# Reading a minibinder interface on a UspA domain-containing protein, swap by swap

The target is a UspA domain-containing protein from Alicyclobacillus, and the binder is a 92-residue minibinder. Nothing here was measured: the structures and the verdicts on binding all come from computation.

Target sequence: MYQRFLVPIDGSDHSIHAVKTAITLIHNLKASVSVTLLHINHTPPMMDNYDVTIDIEDEVEREGHEVVHSVAEKLRDAGIRCEVITRKGDPAHQICEIANNGHYDMVIMGSRGLGRVSELVLGSVSRHVVQHVNCPVIITK

Starting design: ELETVNIEFDNEEVGPLAREIDDDDDDDDDEWAKLKITYEDEYMKAKMRSRNDLYGIIIEYNGIQFSMFMKADNIESAVREFLRIFLGVDDE

Here is the predicted structure of the unmutated complex.
């Protein structure tokens, strides 16, 4: 039986850590796992001055695309079945919608990279996801 | 051993903590339920606490430390769901 894991990634260091943790955990599981890498484009607020922010978002999107490609290759090299899907908009909302509507068994994502390891400290996106998805959520540092 | 899971609390169980988890909380290890789990020669240590029906578990497994969040009716249900997913243990 395949378990379906959703792994959100935005190109940040903490999202890369989340994927590395996912690879290690999947290797230790007894179940077969299929991974969906969810690349979320951080589009700036369109109701603001969107002309000014386009260059910054283009650079972030380009870096995110490169990281997603690199991560997908690492998963495939490890023998893990994976696919990549891309969404834009608010990360917390998109993650919850896809996880719940796509019938995922697990979400793996990073925290904000702050705080001590012994604490359950969550960033705003992670906190929203933990509270609203119907499956377990693994938070990595 | 291969067919059983041994779940022990290393110290007296504090129970599900209904207290709010926030930035100014100065709680330390003495408010966590500590767990020792043995399954098929695997050994795991975990700390668990809750707010309402949301359980947070800090786990060290095969050299990796991570946190897992899930909704559960009680601490035993949360542990069994974790074991089912990660170790393939029966959900008895």
């Amino acid at each position: 039986m395949y378990q379906r894991f959703l792994v959100p990634i935005d190109g940040s260091d903490h999202s890369i850590h989340a994927v590395k943790t996912a690879i290690t955990l999947i290797h230790n599981l007894k179940a077969s796992v299929s991974v969906t890498l969810l690349h979320i484009n951080h589009t700036p607020p369109m109701m603001d001055n969107y002309d000014v922010t386009i260059d910054i978002e283009d650079e972030v999107e380009r870096e995110g695309h490169e990281v997603v490609h690199s991560v997908a290759e690492k998963l495939r090299d490890a023998g893990i079945r994976c696919e990549v899907i891309t969404r834009k908009g608010d990360p917390a909302h998109q993650i919850c919608e896809i996880a719940n509507n796509g019938h995922y068994d697990m979400v793996i994502m990073g925290s904000r990279g702050l705080g001590r390891v012994s604490e359950l400290v969550l960033g705003s996106v992670s906190r929203h996801v933990v509270q609203h998805v119907n499956c377990p959520v693994i938070i990595t540092k | 051993e291969l067919e059983t899971v041994n779940i022990e609390f290393d110290n007296e169980e504090v129970g599900p903590l209904a207290r709010e988890i926030d930035d100014d909380d100065d709680d330390d290890d003495d408010e966590w339920a500590k767990l020792k789990i043995t399954y098929e020669d695997e050994y795991m240590k975990a700390k668990m606490r809750s707010r309402n029906d949301l359980y947070g578990i800090i786990i060290e497994y095969n050299g990796i430390q991570f946190s897992m969040f899930m909704k559960a009716d009680n601490i035993e249900s949360a542990v069994r769901e974790f074991l089912r997913i990660f170790l393939g243990v029966d959900d008895e």

## How the starting design sits

The binder lays a strand, roughly residues 65 to 71, alongside the target strand that holds Val137 to Thr140. Binder Ser67 and Phe69 hydrogen-bond backbone to backbone with target Ile139 and Val137. Binder Phe66, Met68, Ile85 and Phe86 cover a greasy patch that includes target Leu25, Met106 and Ile138. Phe69 fills another, made of target Leu120, Leu122, Val130 and Ile139. Polar contacts sit around these, such as binder Glu40 with target Lys30.

Each round below tests one or more swaps on the working design, meaning the best one so far.

## The loop at 40 and the helix near 86

Round 1 is Glu40Pro + Phe86Glu. Glu40 forms a salt bridge with target Lys30, while Phe86 is buried against target Leu25, Leu29, Met106 and Ile138. The predicted interaction between the target and the Glu40Pro + Phe86Glu variant suffers, so the starting design stays. The model can't place either new residue reliably. A likely reason is that Glu86 would put a charge where the target offers mostly hydrophobic side chains, though the loss of Glu40 may matter too.

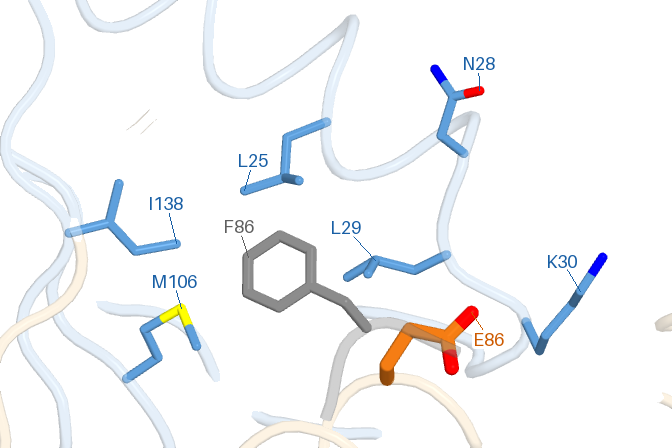
Close-up of Phe86Glu, with the old side chain in gray, the new one in orange and the target's residues, including Leu25, Leu29, Met106 and Ile138, in blue. Only one of the repeated predictions is pictured each time, with dashes for its possible hydrogen bonds; the text follows the consensus of the predictions, so the two can differ.

Round 2 is Leu54Ile + Lys71Met + Glu81Pro. Leu54 rests on target Val130, the Lys71 side chain hydrogen-bonds to the backbone of target Gln131, and Glu81 lightly meets target Pro136. Following Leu54Ile + Lys71Met + Glu81Pro, the binder–target complex shows unchanged predicted binding, and the swaps are not kept. Ile54 still covers Val130, Met71 lies against Gln131 without the hydrogen bond, and Pro81 sits more firmly on Pro136. The pose also shifts: binder Arg84 gains a salt bridge with target Asp105, while Ile58 leaves Glu119 and Leu120. Gains and losses may simply cancel.

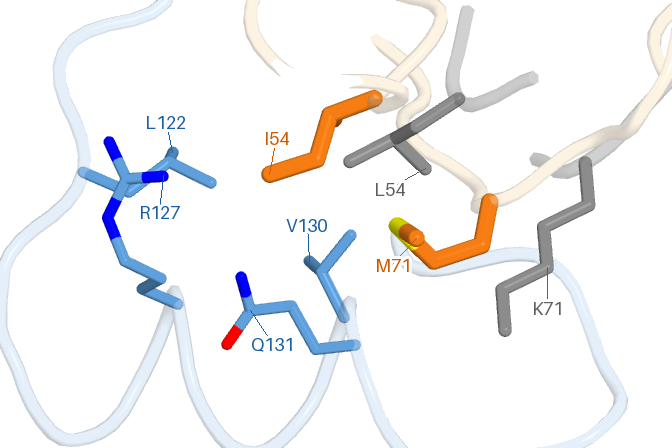
Close-up of Leu54Ile and Lys71Met, with target Leu122, Arg127, Val130 and Gln131.

Round 3 is Glu40Arg + Arg49Gln. Glu40 still has its salt bridge with target Lys30, and Arg49 just reaches target Leu120. The binder with Glu40Arg + Arg49Gln is predicted to match the working design, which stays as it is. Arg40 now places a positive charge near the positive Lys30, while Gln49 settles against Leu120. Perhaps the Glu40 salt bridge contributes little, or the new contact at 49 makes up for it.

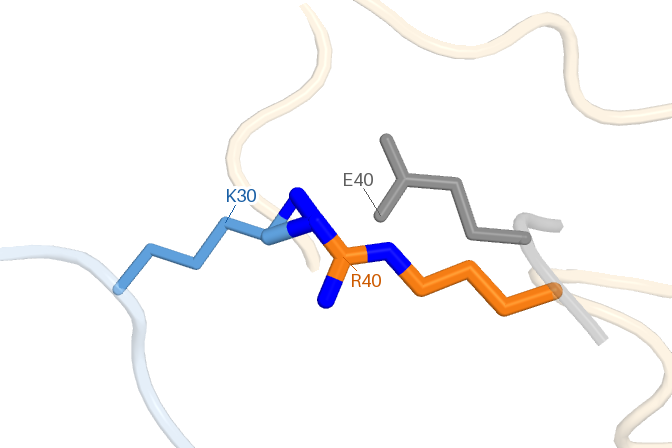
Close-up of Glu40Arg beside target Lys30.

## The central strand

Round 4 is Phe69Arg + Phe86Gln. Phe69 is buried against target Leu120, Leu122, Val130 and Ile139, and its backbone pairs with Val137. Phe86 covers Leu25, Leu29, Met106 and Ile138. The predicted interaction between the target and the Phe69Arg + Phe86Gln variant suffers badly, and the swaps are dropped. Neither new side chain gets a trustworthy placement. Both swaps trade a large aromatic ring for something charged or polar in hydrophobic surroundings, which probably explains the drop, but the round can't divide the blame.

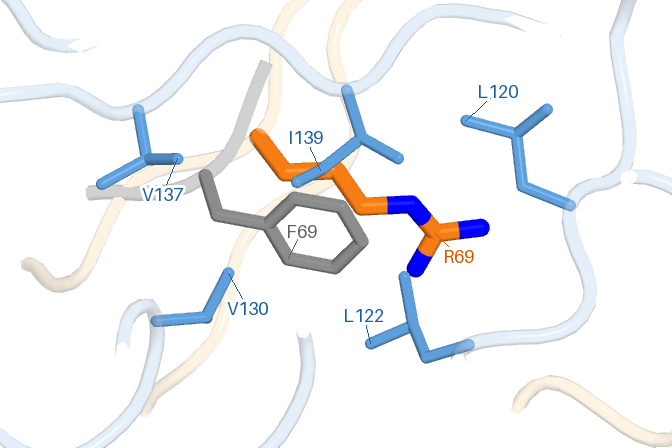
Close-up of Phe69Arg, with target Leu120, Leu122, Val130, Val137 and Ile139.

Round 5 is Lys47Gln + Gln65Glu. Lys47 only brushes target Ser118, and Gln65 lies against target Val117. Following Lys47Gln + Gln65Glu, the binder–target complex shows unchanged predicted binding, so neither swap is carried forward. Gln47 has no lasting contact, while Glu65 forms a salt bridge with target Lys141. Opposite charges suit each other there, but any benefit is too small to show in this pairing.

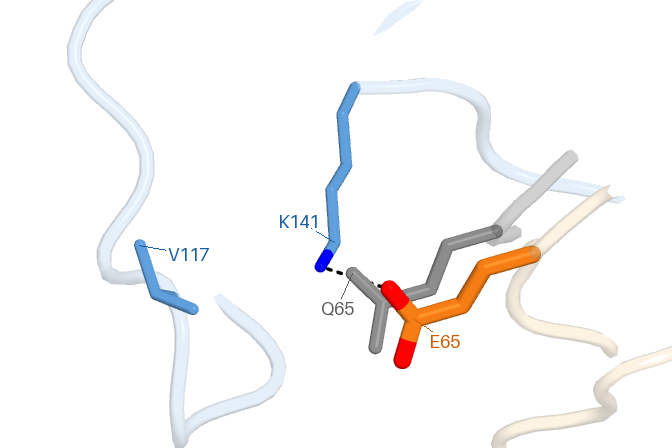
Close-up of Gln65Glu, with target Val117 and Lys141.

Round 6 is Met68Leu + Lys71Arg. Met68 lies on target Met106, Pro136 and Ile138, and the Lys71 side chain hydrogen-bonds to the backbone of Gln131. The binder with Met68Leu + Lys71Arg is predicted to outbind the working design, and both swaps are kept. Arg71 preserves the hydrogen bond. Leu68 stays in the same hydrophobic area but touches it more lightly, so the contacts don't explain the gain.

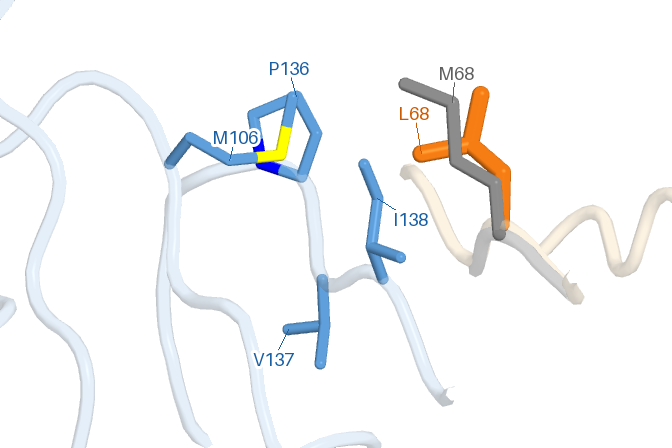
Close-up of Met68Leu, with target Met106, Pro136, Val137 and Ile138.

Round 7 is Ser67Ala + Met70Leu. Ser67 pairs backbone to backbone with target Ile139, and Met70 covers target Pro136. The predicted interaction between the target and the Ser67Ala + Met70Leu variant is unaffected, and the working design stands. Both contacts survive. That makes sense: the bond at 67 belongs to the backbone, and Leu70 is still hydrophobic.

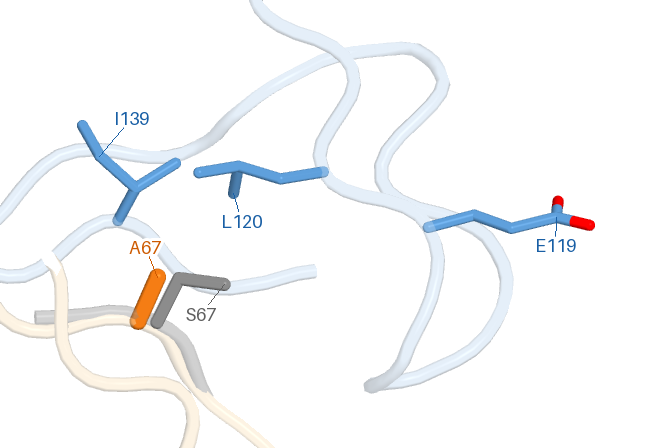
Close-up of Ser67Ala, with target Glu119, Leu120 and Ile139.

## The acidic loop and its neighbors

Round 8 is Asp25Tyr + Tyr43Thr + Ser67Ala. Asp25 and Tyr43 have no steady contact with the target, and Ser67 has its backbone pairing with Ile139. Following Asp25Tyr + Tyr43Thr + Ser67Ala, the binder–target complex shows improved predicted binding, and all three swaps join the working design. Tyr25 now grazes target Arg127, Thr43 touches nothing, and Ala67 keeps its pairing. The pose shifts, and binder Trp32, Ile58 and Phe69 all lose their hold on Leu120. The contacts don't account for the gain, and the three swaps can't be separated.

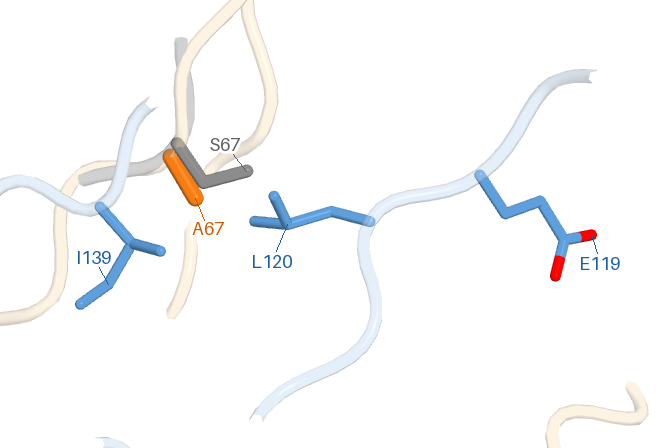
Close-up of Ser67Ala in the three-swap variant, with target Glu119, Leu120 and Ile139.

Round 9 is Ile21Phe + Asp23Gln + Leu87Ile. All three old residues touch lightly: Ile21 on target Leu122, Asp23 on Gln131 and Leu87 on Lys30. The binder with Ile21Phe + Asp23Gln + Leu87Ile is predicted to match the working design, so nothing changes hands. Phe21 and Gln23 lose their contacts, and Ile87 keeps its faint one. Contacts this slight probably carry little of the binding.

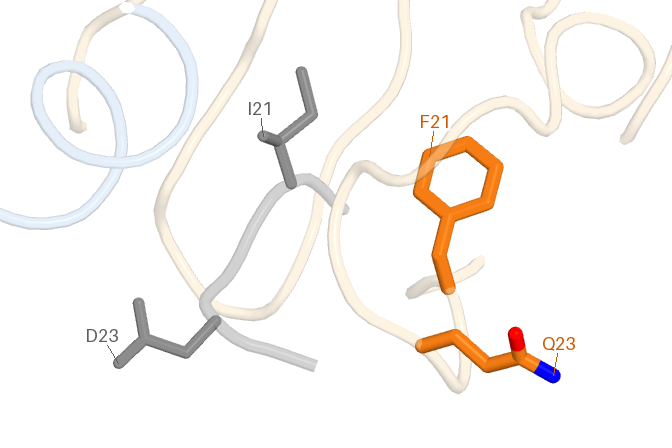
Close-up of Ile21Phe and Asp23Gln, with the old binder laid onto the new pose and no target residue close enough to be drawn.

Round 10 is Asn62Arg + Phe69Val + Phe86Tyr. Asn62 just reaches target Asn28. Phe69 fills the space by Leu122, Val130 and Ile139 and pairs with Val137, while Phe86 rests on Leu25 and Ile138. The predicted interaction between the target and the Asn62Arg + Phe69Val + Phe86Tyr variant suffers, and the swaps are rejected. Val69 keeps the backbone pairing and Val130 but loses Leu122 and Ile139. Tyr86 loses Ile138 and only skims Leu25, Asn28 and Leu29, while Arg62 still just reaches Asn28. The pose moves, bringing Ile58 onto Ser118. A smaller side chain at 69 probably leaves space unfilled, though the other swaps may share the cost.

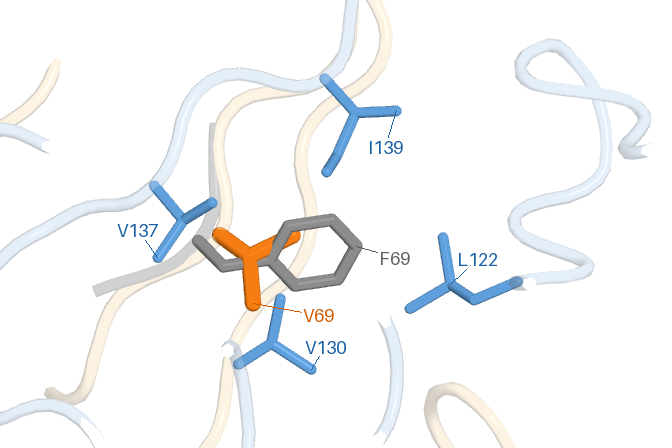
Close-up of Phe69Val, with target Leu122, Val130, Val137 and Ile139.

Round 11 is Asp22Met + Asp23Asn. Asp22 lies loosely near target Arg127 and Gln131, and Asp23 near Gln131. Following Asp22Met + Asp23Asn, the binder–target complex shows impaired predicted binding, so both aspartates remain. The pose shifts and neither new residue holds a contact. Losing negative charge close to the positive Arg127 is a plausible cause.

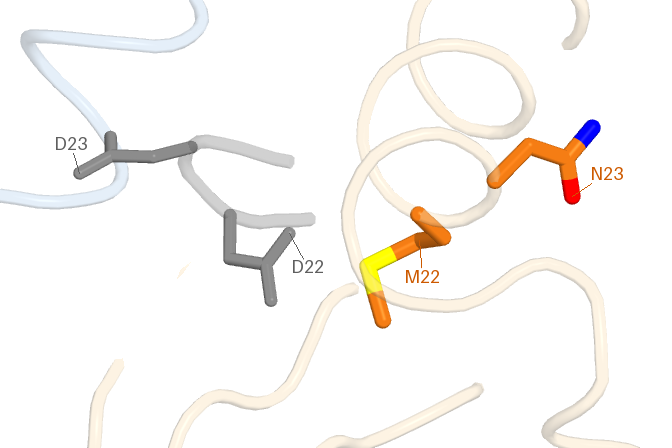
Close-up of Asp22Met and Asp23Asn, with the old binder laid onto the new pose and no target residue close enough to be drawn.

## The strand edge and the Met106 patch

Round 12 is Ile58Ala + Gln65Glu. Ile58 now only brushes target Leu120, and Gln65 lightly meets Ser118, Thr140 and Lys141. The binder with Ile58Ala + Gln65Glu is predicted to outbind the working design, and both swaps are kept. Ala58 makes no steady contact, Glu65 forms a salt bridge with Lys141, and binder Ile64 gains target Leu25. The opposite charges at 65 are a reasonable explanation, but Ile58Ala came along and can't be ruled out.

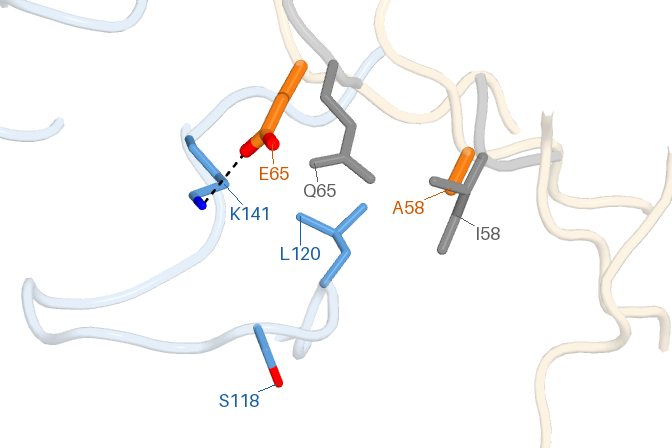
Close-up of Gln65Glu and Ile58Ala, with target Ser118, Leu120 and Lys141.

Round 13 is Asp27Val + Leu68Lys. Asp27 has no steady contact, and Leu68 rests on target Met106. The predicted interaction between the target and the Asp27Val + Leu68Lys variant suffers, and Asp27 and Leu68 stay. Val27 touches nothing, yet Lys68 lies against more of the patch: Met106, Pro136 and Ile138. The pose shifts, Ile64 loses Leu25 and Phe69 loses Leu122. Placing a charge among hydrophobic side chains may cost more than the extra contact returns.

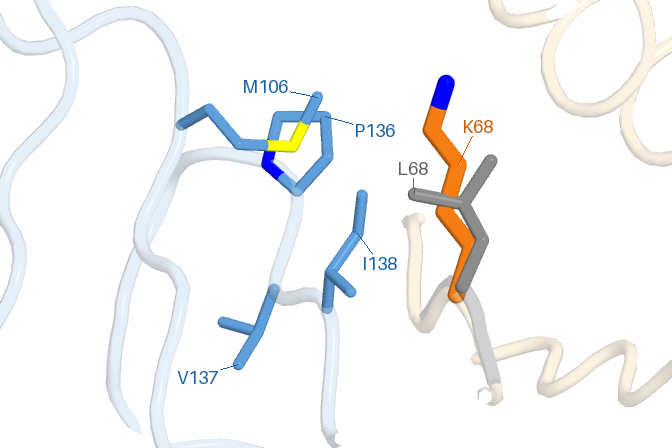
Close-up of Leu68Lys, with target Met106, Pro136, Val137 and Ile138.

Round 14 is Lys36Glu + Tyr61Phe. In the working design, neither old residue steadily touches the target. Following Lys36Glu + Tyr61Phe, the binder–target complex shows improved predicted binding, and both swaps are kept. Neither new residue makes contact either, though Leu54 now also reaches target Gln131. That one change is thin evidence, so the gain remains largely unexplained.

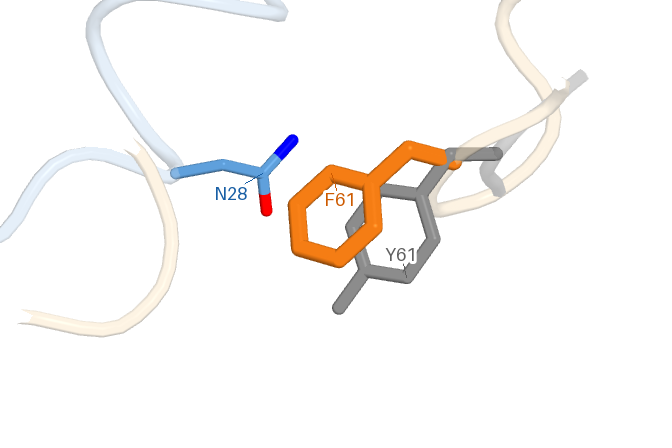
Close-up of Tyr61Phe, with target Asn28.

## Around position 87

Round 15 is Pro16Ile + Leu87Phe. Pro16 is clear of the target, and Leu87 just meets target Lys30. The binder with Pro16Ile + Leu87Phe is predicted to match the working design, which is left alone. Ile16 and Phe87 make no steady contact, and nearby Phe86 loses Ile138. Position 87 seems too peripheral for the extra bulk to help.

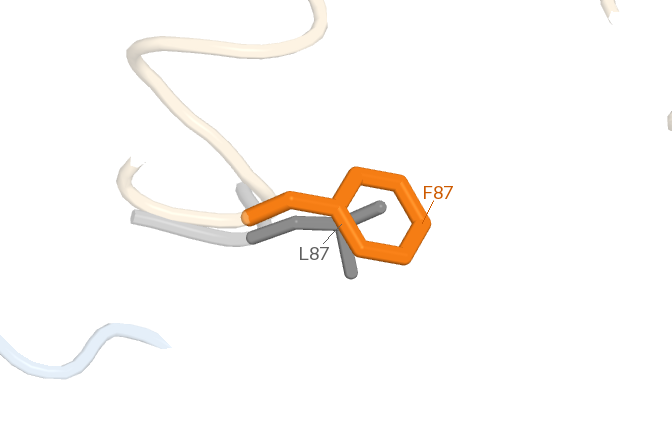
Close-up of Leu87Phe in the variant with Pro16Ile, with no target residue close enough to be drawn.

Round 16 is Glu60Asn + Leu87Phe. Glu60 has no steady contact, and Leu87 again just meets Lys30. The predicted interaction between the target and the Glu60Asn + Leu87Phe variant is unaffected, and neither swap is kept. Asn60 and Phe87 stay off the target, while Leu68 gains Ile138. As before, a larger ring at 87 finds nothing to hold.

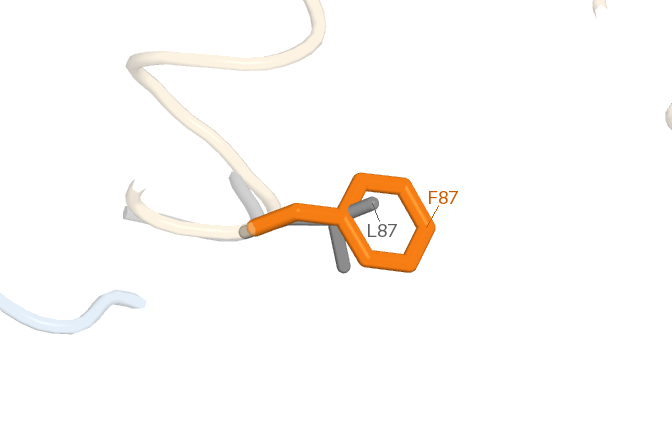
Close-up of Leu87Phe in the variant with Glu60Asn, with no target residue close enough to be drawn.

## The finished design

The overall best is the working design from round 14. It carries Asp25Tyr, Lys36Glu, Tyr43Thr, Ile58Ala, Tyr61Phe, Gln65Glu, Ser67Ala, Met68Leu and Lys71Arg, and its predicted binding is far better than the start's.

Final design: ELETVNIEFDNEEVGPLAREIDDDYDDDDDEWAKLEITYEDETMKAKMRSRNDLYGIAIEFNGIEFALFMRADNIESAVREFLRIFLGVDDE

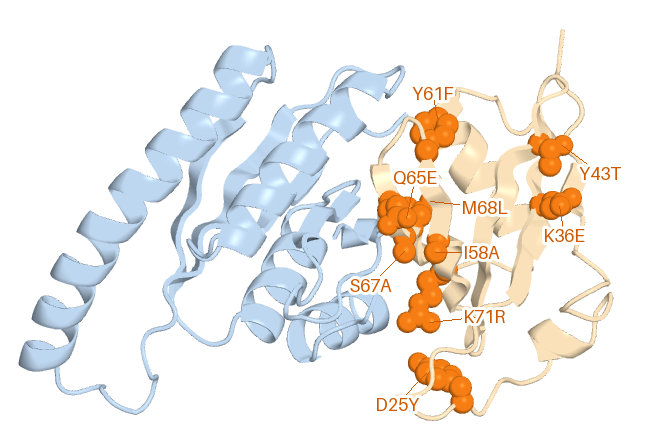
The whole final complex, with the target in pale blue, the binder in pale orange and the side chains that differ from the start as orange spheres.

## What this target wants from a binder

The predictions favor a strand paired with the target's 137–139 stretch through the backbones of residues 67 and 69. Since the backbone does that work, Ser and Ala both serve at 67.

Position 69 looks best as Phe, set against target Leu122, Val130 and Ile139. Arg and Val both appear in weaker variants. Position 86 also favors Phe: Glu, Gln and Tyr all appear in losing combinations. None of these swaps was tested alone, so the advice is strong for the pair but less certain for each position.

Near target Met106, Pro136 and Ile138, keep 68 and 70 hydrophobic. Leu68 belongs to an improved pair, Lys68 to a weakened one, and Met and Leu both seem acceptable at 70. Leu or Ile at 54 can cover Val130.

At the edges, Glu65 suits Lys141, although its benefit appeared in only one of two pairings. Arg71 can hold the Gln131 backbone, but the Met71 variant held level, so that bond may not be essential. The same goes for a salt bridge to Lys30 from position 40. Be careful about stripping negative charge from 22 and 23 together, near Arg127, even though Gln23 was tolerated in another combination. Extra bulk at 87 gains nothing.

Above all, avoid placing charged or polar groups in the hydrophobic center. And don't judge by contacts alone: some of the predicted gains here came with no contact that explains them.